# Shaping a minibinder against a ribonuclease 3 domain

Our target was the double-stranded RNA-binding domain (DRBM) of ribonuclease 3 from Staphylococcus epidermidis.

Target sequence: DFKTQFQEYVHSQNKGDVTYQLIKEEGPAHHRLFTSEVILENKAVAEGKGKTKKESEQKAAEQAYKLMKN

Starting minibinder, 87 residues: LRALRRIRAIINRVAGQRLSMRTLRQRVLDIVDGLEGVLPEDAEFYRDKRTLAREADTLEELREALSNLQDFANEEVAAQEAALRNQ

Predicted starting complex, target first:
């Protein structure tokens, strides 16, 4: 669960709390695509796409984690 | 069309109810079964919703699934009503 992993990483780095913002929901109901941004320190630091809001958030957290670990 | 409208009414009623996690999960699964019985074409969509309902950890996830099913029913009712007007 990348949302949990990223939150723990962010707390370990004393960078505050992670939040998410749904920025797009598109397509017909049976092919819905969600795009979410992950917000850290009042900035969108990554985004992700998924078939559910939760999946889009997990994808965004995964991307953020990769970027911050480097 | 009549059966589809009936299922939509059920979805709307469930959406307005305060339900436990266990009860809401079962209602969502029942709704998926009902929709598939009337609109069998979208098997992957129904499979995905069943998986989501069975694996959901929060009421929010189940409410999201229900909202998506509500949108689906509304879209399909609108499509069938439009088709009838063109007859």
């Amino acid at each position: 669960d990348f949302k949990t992993q990223f939150q723990e990483y962010v707390h370990s780095q004393n960078k505050g709390d992670v939040t998410y913002q749904l920025i797009k929901e598109e397509g017909p109901a049976h092919h819905r695509l969600f795009t979410s941004e992950v917000i850290l320190e009042n900035k969108a630091v990554a985004e992700g796409k998924g078939k559910t809001k939760k999946e889009s958030e997990q994808k965004a957290a995964e991307q953020a984690y990769k970027l911050m670990k480097n | 069309l009549r059966a589809l409208r009936r299922i939509r009414a059920i979805i709307n009623r469930v959406a307005g109810q305060r339900l436990s996690m266990r009860t809401l999960r079962q209602r969502v699964l029942d709704i998926v079964d009902g929709l598939e019985g009337v609109l069998p074409e979208d098997a992957e969509f129904y499979r995905d919703k069943r998986t989501l309902a069975r694996e959901a950890d929060t009421l929010e996830e189940l409410r999201e699934a229900l909202s998506n099913l509500q949108d689906f029913a509304n879209e399909e009712v609108a499509a069938q009503e439009a088709a009838l007007r063109n007859q």

The site included a target loop carrying Pro28, Ala29, His30 and Arg32, with Glu25 on a nearby strand, and a lysine-rich stretch where Lys51 and Thr52 led into a helix bearing Lys53 and Lys54. The binder faced it with its third and fourth helices and adjoining loops.

All complexes were computer models, so every binding outcome was a prediction rather than a measurement. Each variant was compared with the parent sequence, meaning the best design up to that point.

## Helix 4 and the loop around the target's Ala29

We begin with N68L, on binder helix 4, where Asn68 hydrogen-bonded to the backbone of the target's Ala29. This variant came out far behind in the prediction. It had no reliable placement on the target, plausibly because leucine's side chain cannot form that bond.

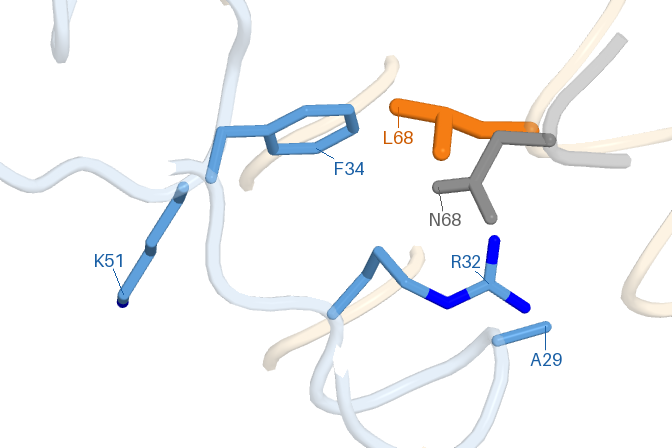
N68L is shown with the old side chain in gray, the new one in orange, and target residues Ala29, Arg32, Phe34 and Lys51 in blue. Each close-up shows one of several predicted models, with close polar atoms joined by dashes; a bond that most other predictions lack is treated as absent in the text.

E75D shortened the binder's Glu75, which lay against the target's Ala29, hydrogen-bonded to its backbone and formed a salt bridge with target Arg32. The prediction put it behind the parent sequence. Its contacts were uncertain, but aspartate keeps the charge, so the shorter reach may have been the cost.

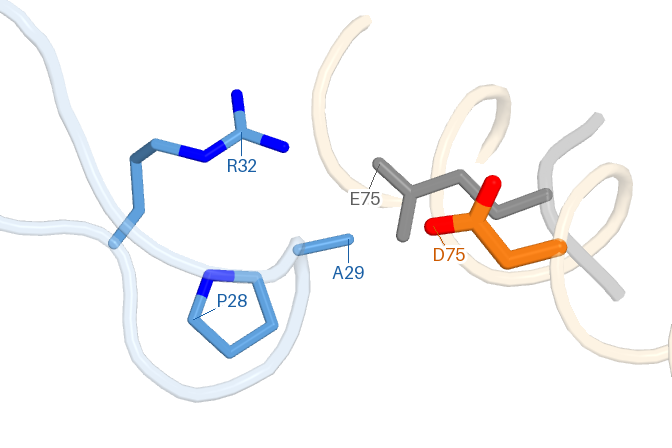
E75D appears beside target residues Pro28, Ala29 and Arg32.

E75L exchanged the same glutamate for a nonpolar residue. This one fell far behind in the prediction. No dependable arrangement emerged, and leucine could have supplied neither the salt bridge nor the hydrogen bond.

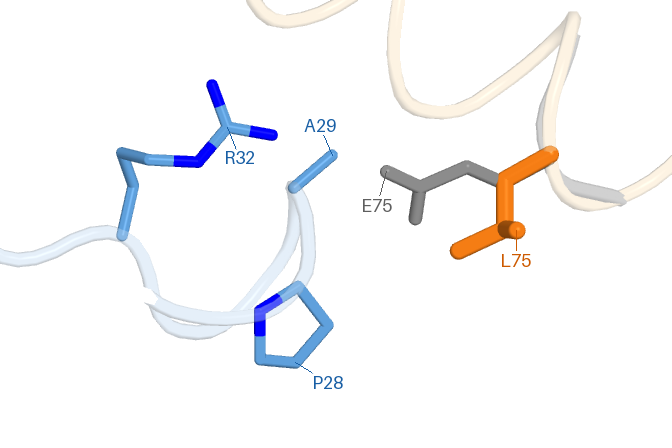
E75L is shown with the target's Pro28, Ala29 and Arg32.

With E75I, that partner of target Ala29 and Arg32 became a beta-branched isoleucine. The variant also came out far behind, with its position unresolved. Nonpolar packing alone apparently could not replace the glutamate's polar contacts.

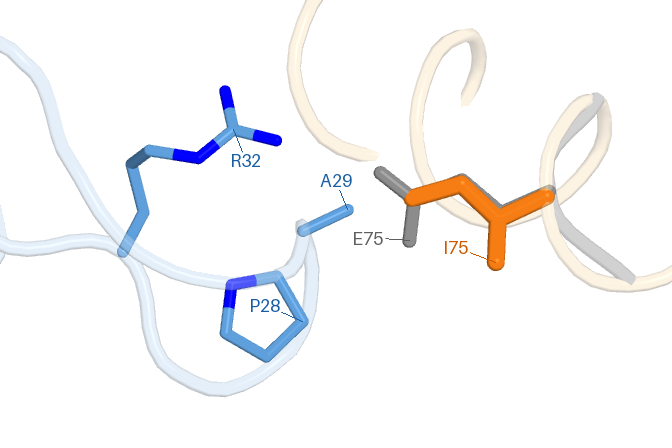
Target residues Pro28, Ala29 and Arg32 accompany E75I.

N68D turned the binder amide that bonded to target Ala29 into an acid of similar shape. In the prediction it landed far behind. The complex was uncertain, but a likely explanation is that asparagine donated a hydrogen bond to a backbone carbonyl, which neither aspartate nor leucine can do.

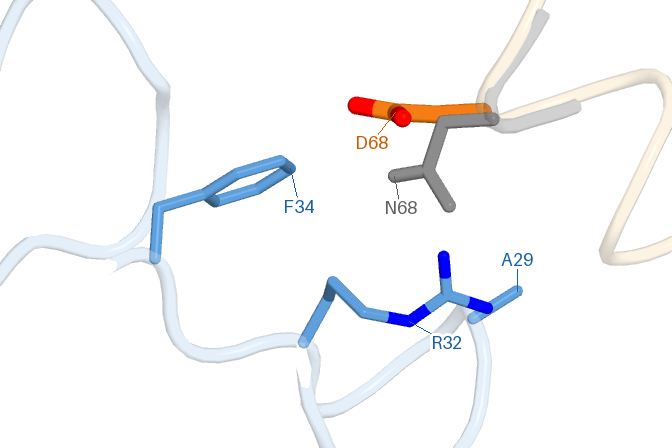
N68D is seen with the target's Ala29, Arg32 and Phe34.

E64Q+E75F changed the binder's Glu64, which rested on target Lys53 and hydrogen-bonded to its backbone, along with Glu75, the partner of target Ala29 and Arg32. The pair came out far behind and could not be placed reliably. That fitted the other nonpolar substitutions at position 75, although E64Q may have contributed.

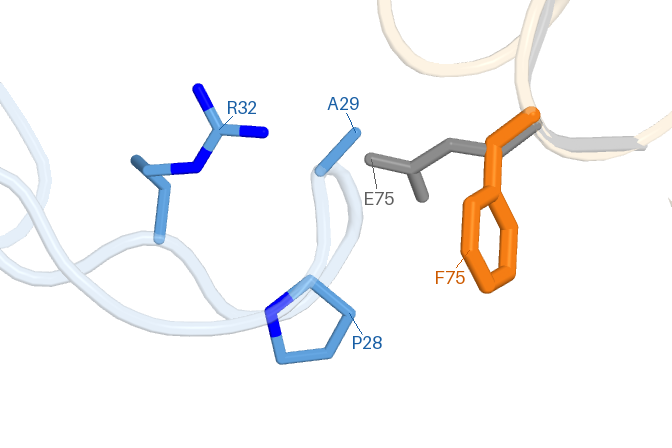
The E75F substitution appears with target residues Pro28, Ala29 and Arg32.

## Around the target's Thr52, Lys53 and His30 loop

On binder helix 3, L52Q replaced a leucine that only grazed the target's Thr52. This variant came out ahead in the prediction. Gln52 settled against Thr52, and the binder's Glu64 gained packing against target Phe34. A flexible, polar side chain probably suited the threonine's surroundings better, and L52Q joined the parent sequence.

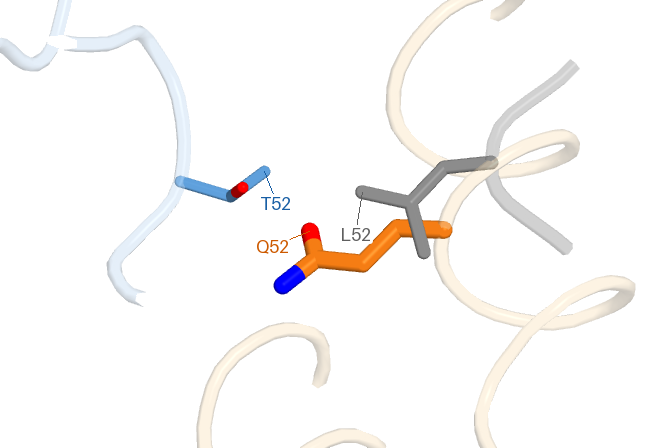
L52Q is shown next to the target's Thr52.

F45N, also on helix 3, removed the binder ring that lay against target His30. The prediction left it far behind the new parent sequence. No trustworthy complex resulted, perhaps because a small amide lacks the broad face that phenylalanine offers a histidine.

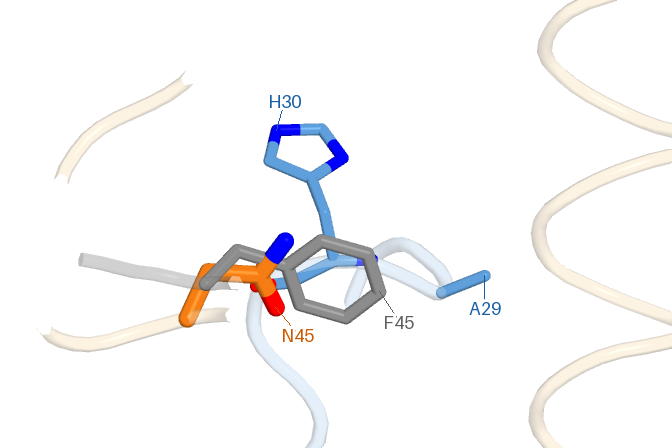
F45N appears with target residues Ala29 and His30.

E75I was then made alongside Gln52, again removing the binder's acid from target Ala29 and Arg32. Once more it came out far behind, without a clear placement. The change on helix 3 evidently did not make Glu75 dispensable.

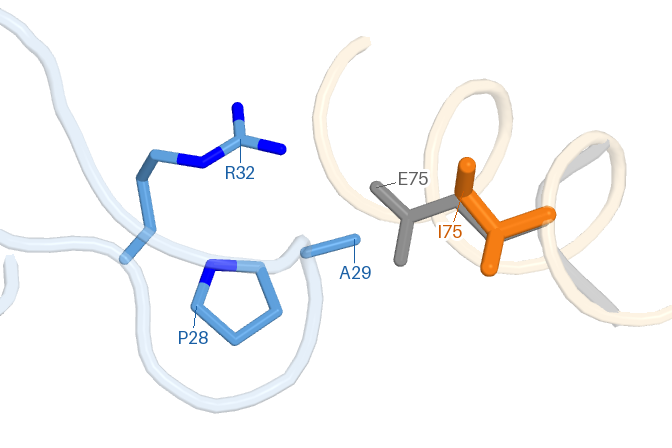
E75I is pictured near the target's Pro28, Ala29 and Arg32.

E60K+E64N altered two acids on binder helix 4. Glu60 formed a salt bridge with target Lys53, while Glu64 touched target Phe34 and Lys53 and bonded to the lysine's backbone. Together the substitutions finished far behind in the prediction. Their contacts were unresolved; a lysine facing a lysine could have been repulsive, but neither substitution was tested alone.

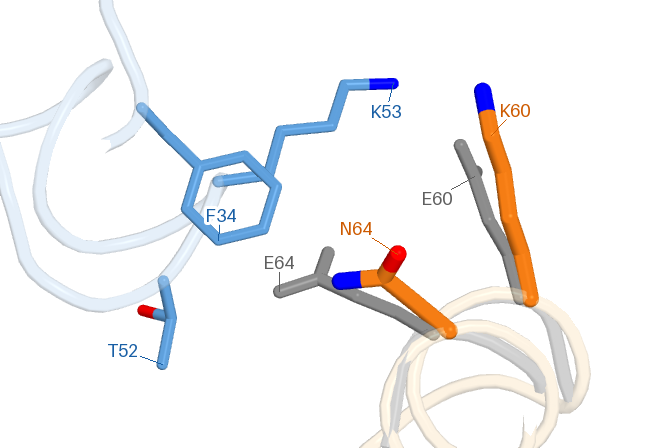
E60K+E64N is shown with target residues Phe34, Thr52 and Lys53.

D42F lay in the binder loop before helix 3, where Asp42 by then made only glancing contact with target His30. The prediction placed this variant ahead. Phe42 packed against the histidine, suggesting that an aromatic face suited it better than a short acid. The parent sequence now carried D42F+L52Q.

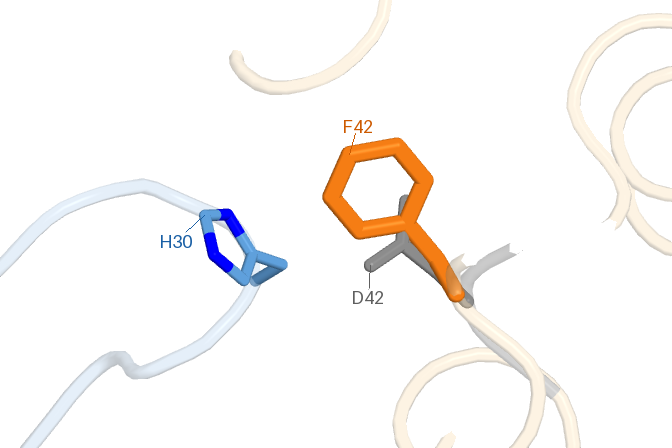
D42F appears beside the target's His30.

## Across helices 3 and 4

D57L+D71N neutralized the binder's Asp57, a loop residue paired with target Lys54, and its Asp71, paired from helix 4 with target Arg32. The variant came out far behind in the prediction. It found no convincing position, possibly because it had less negative charge to offer this basic surface. Each substitution's share remained unknown.

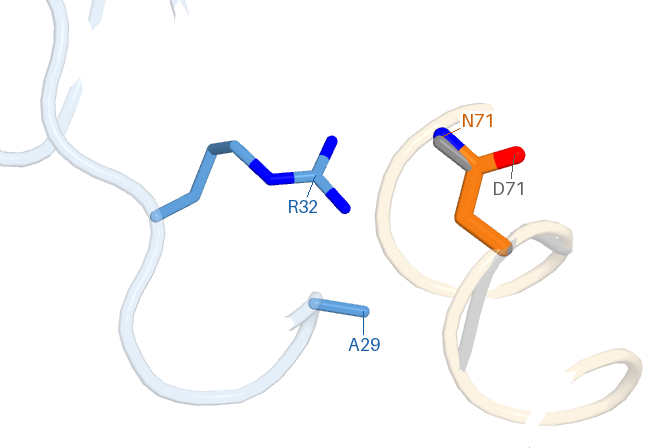
The D71N substitution is shown with target residues Ala29 and Arg32.

Q52S+N68F shortened the binder residue resting on target Thr52 and put a ring in place of the amide bonded to target Ala29. Far behind was where the prediction put it, with the interface undefined. Losing Asn68 could have been enough, given its single substitutions, so little could be concluded about serine.

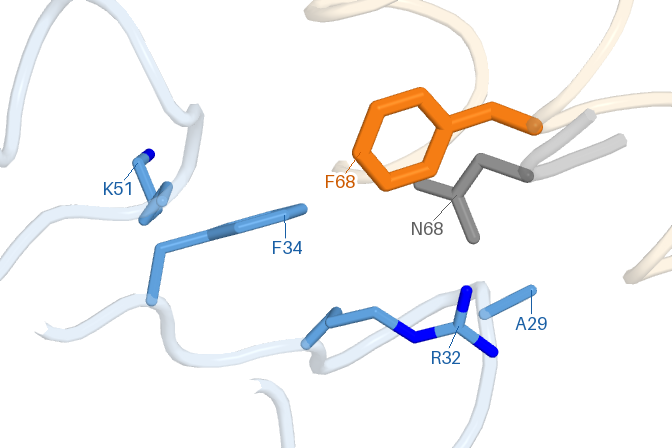
The N68F substitution appears among the target's Ala29, Arg32, Phe34 and Lys51.

F45P+N68Y replaced both the helix 3 ring against target His30 and the helix 4 hydrogen-bond partner of target Ala29. This combination fell far behind too, and gave no credible complex. Both positions had been sensitive individually, and proline may also have disturbed the helix.

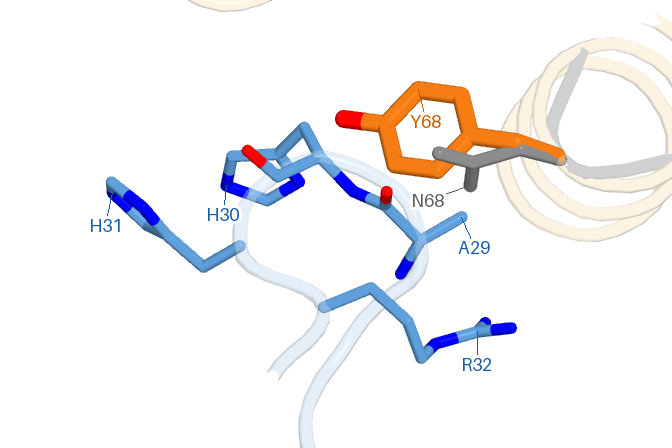
The N68Y substitution is seen with target residues Ala29, His30, His31 and Arg32.

Q52Y put an aromatic side chain where the binder's glutamine met target Thr52. It came out behind in the prediction. Tyr52 still packed against Thr52, but binder Glu44 lost its salt bridge to target Lys51, and binder Glu64 lost contact with target Phe34. The bulky ring may have shifted how the helices sat.

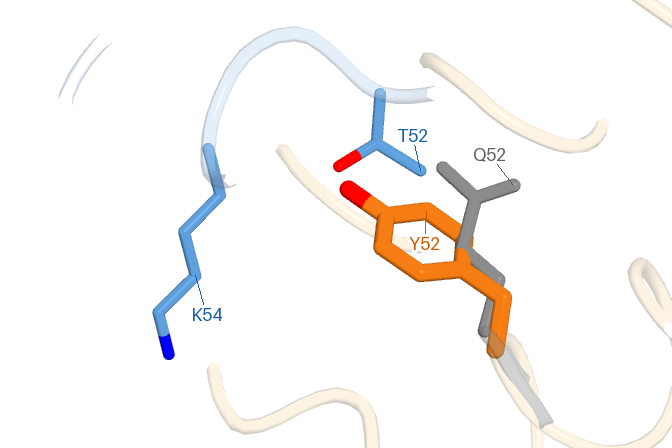
Q52Y is shown with the target's Thr52 and Lys54.

## Helix 4 near the target's Phe34, Lys53 and Lys54

E64L+N68D changed the binder's Glu64, which touched target Phe34 and bonded to the Lys53 backbone, and its Asn68, bonded to target Ala29. The prediction ranked the pair far behind. No reliable geometry emerged, and since N68D had fared similarly alone, leucine's effect could not be read.

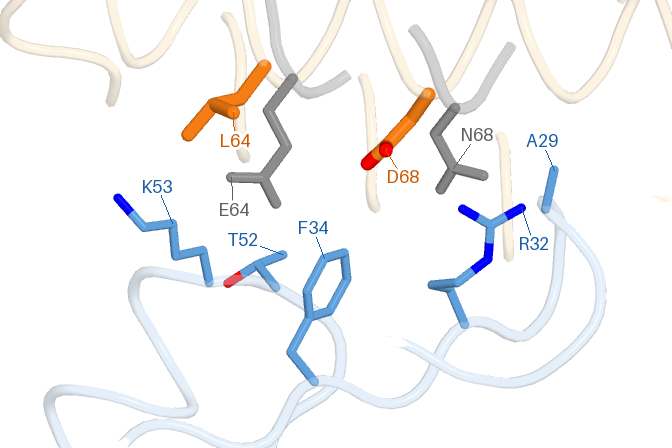
E64L+N68D appears with target residues Ala29, Arg32, Phe34, Thr52 and Lys53.

E61D+E64D shortened two binder acids: Glu61, salt-bridged to target Lys54, and Glu64, in contact with target Phe34 and the Lys53 backbone. This variant came out ahead in the prediction, and both substitutions were kept. Asp61 retained the salt bridge, whereas Asp64 gave up the packing and hydrogen bond and merely brushed Lys53. The contacts did not explain the gain, and neither substitution could be credited alone.

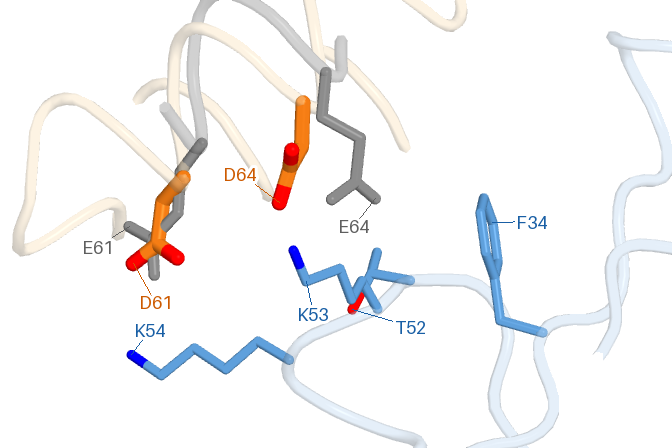
E61D+E64D is shown with the target's Phe34, Thr52, Lys53 and Lys54.

## The whole interface

The best design of the series carried D42F+L52Q+E61D+E64D. It came out far ahead of the starting design in the prediction, with a confidently modelled interface.

Final sequence: LRALRRIRAIINRVAGQRLSMRTLRQRVLDIVDGLEGVLPEFAEFYRDKRTQAREADTLEDLRDALSNLQDFANEEVAAQEAALRNQ

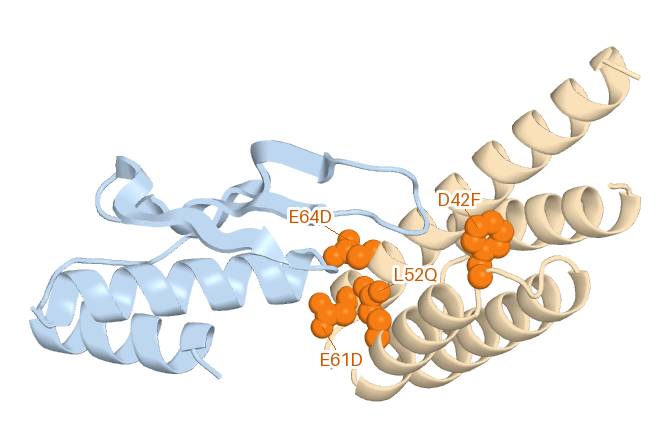
The final complex is shown with the target in pale blue, the binder in pale orange, and side chains that differ from the start as orange spheres.

So what did this target want from a binder? At its Ala29 loop, the predictions favored precise polar chemistry: an amide at binder position 68 to meet the backbone, and a full-length glutamate at 75 to reach both Ala29 and Arg32. Around the target's His30 they favored aromatic faces, supplied by the binder's Phe42, Phe45 and Phe72, although Phe72 was never varied. Against target Thr52, glutamine at binder position 52 was preferred to leucine or tyrosine.

The favored design also met the target's basic residues with acids: binder Glu44 and Asp48 at Lys51, Glu60 at Lys53, Asp57 and Asp61 at Lys54, and Asp71 at Arg32. Their individual importance was not isolated, and the aspartates at 61 and 64 were favored as a pair.

The predictions argued against replacing the binder's Asn68, shortening Glu75 or making it nonpolar, and removing the ring of Phe45. Less certainly, because those substitutions came in combinations, they also argued against neutralizing or reversing the other acids that faced the target's lysines and arginine.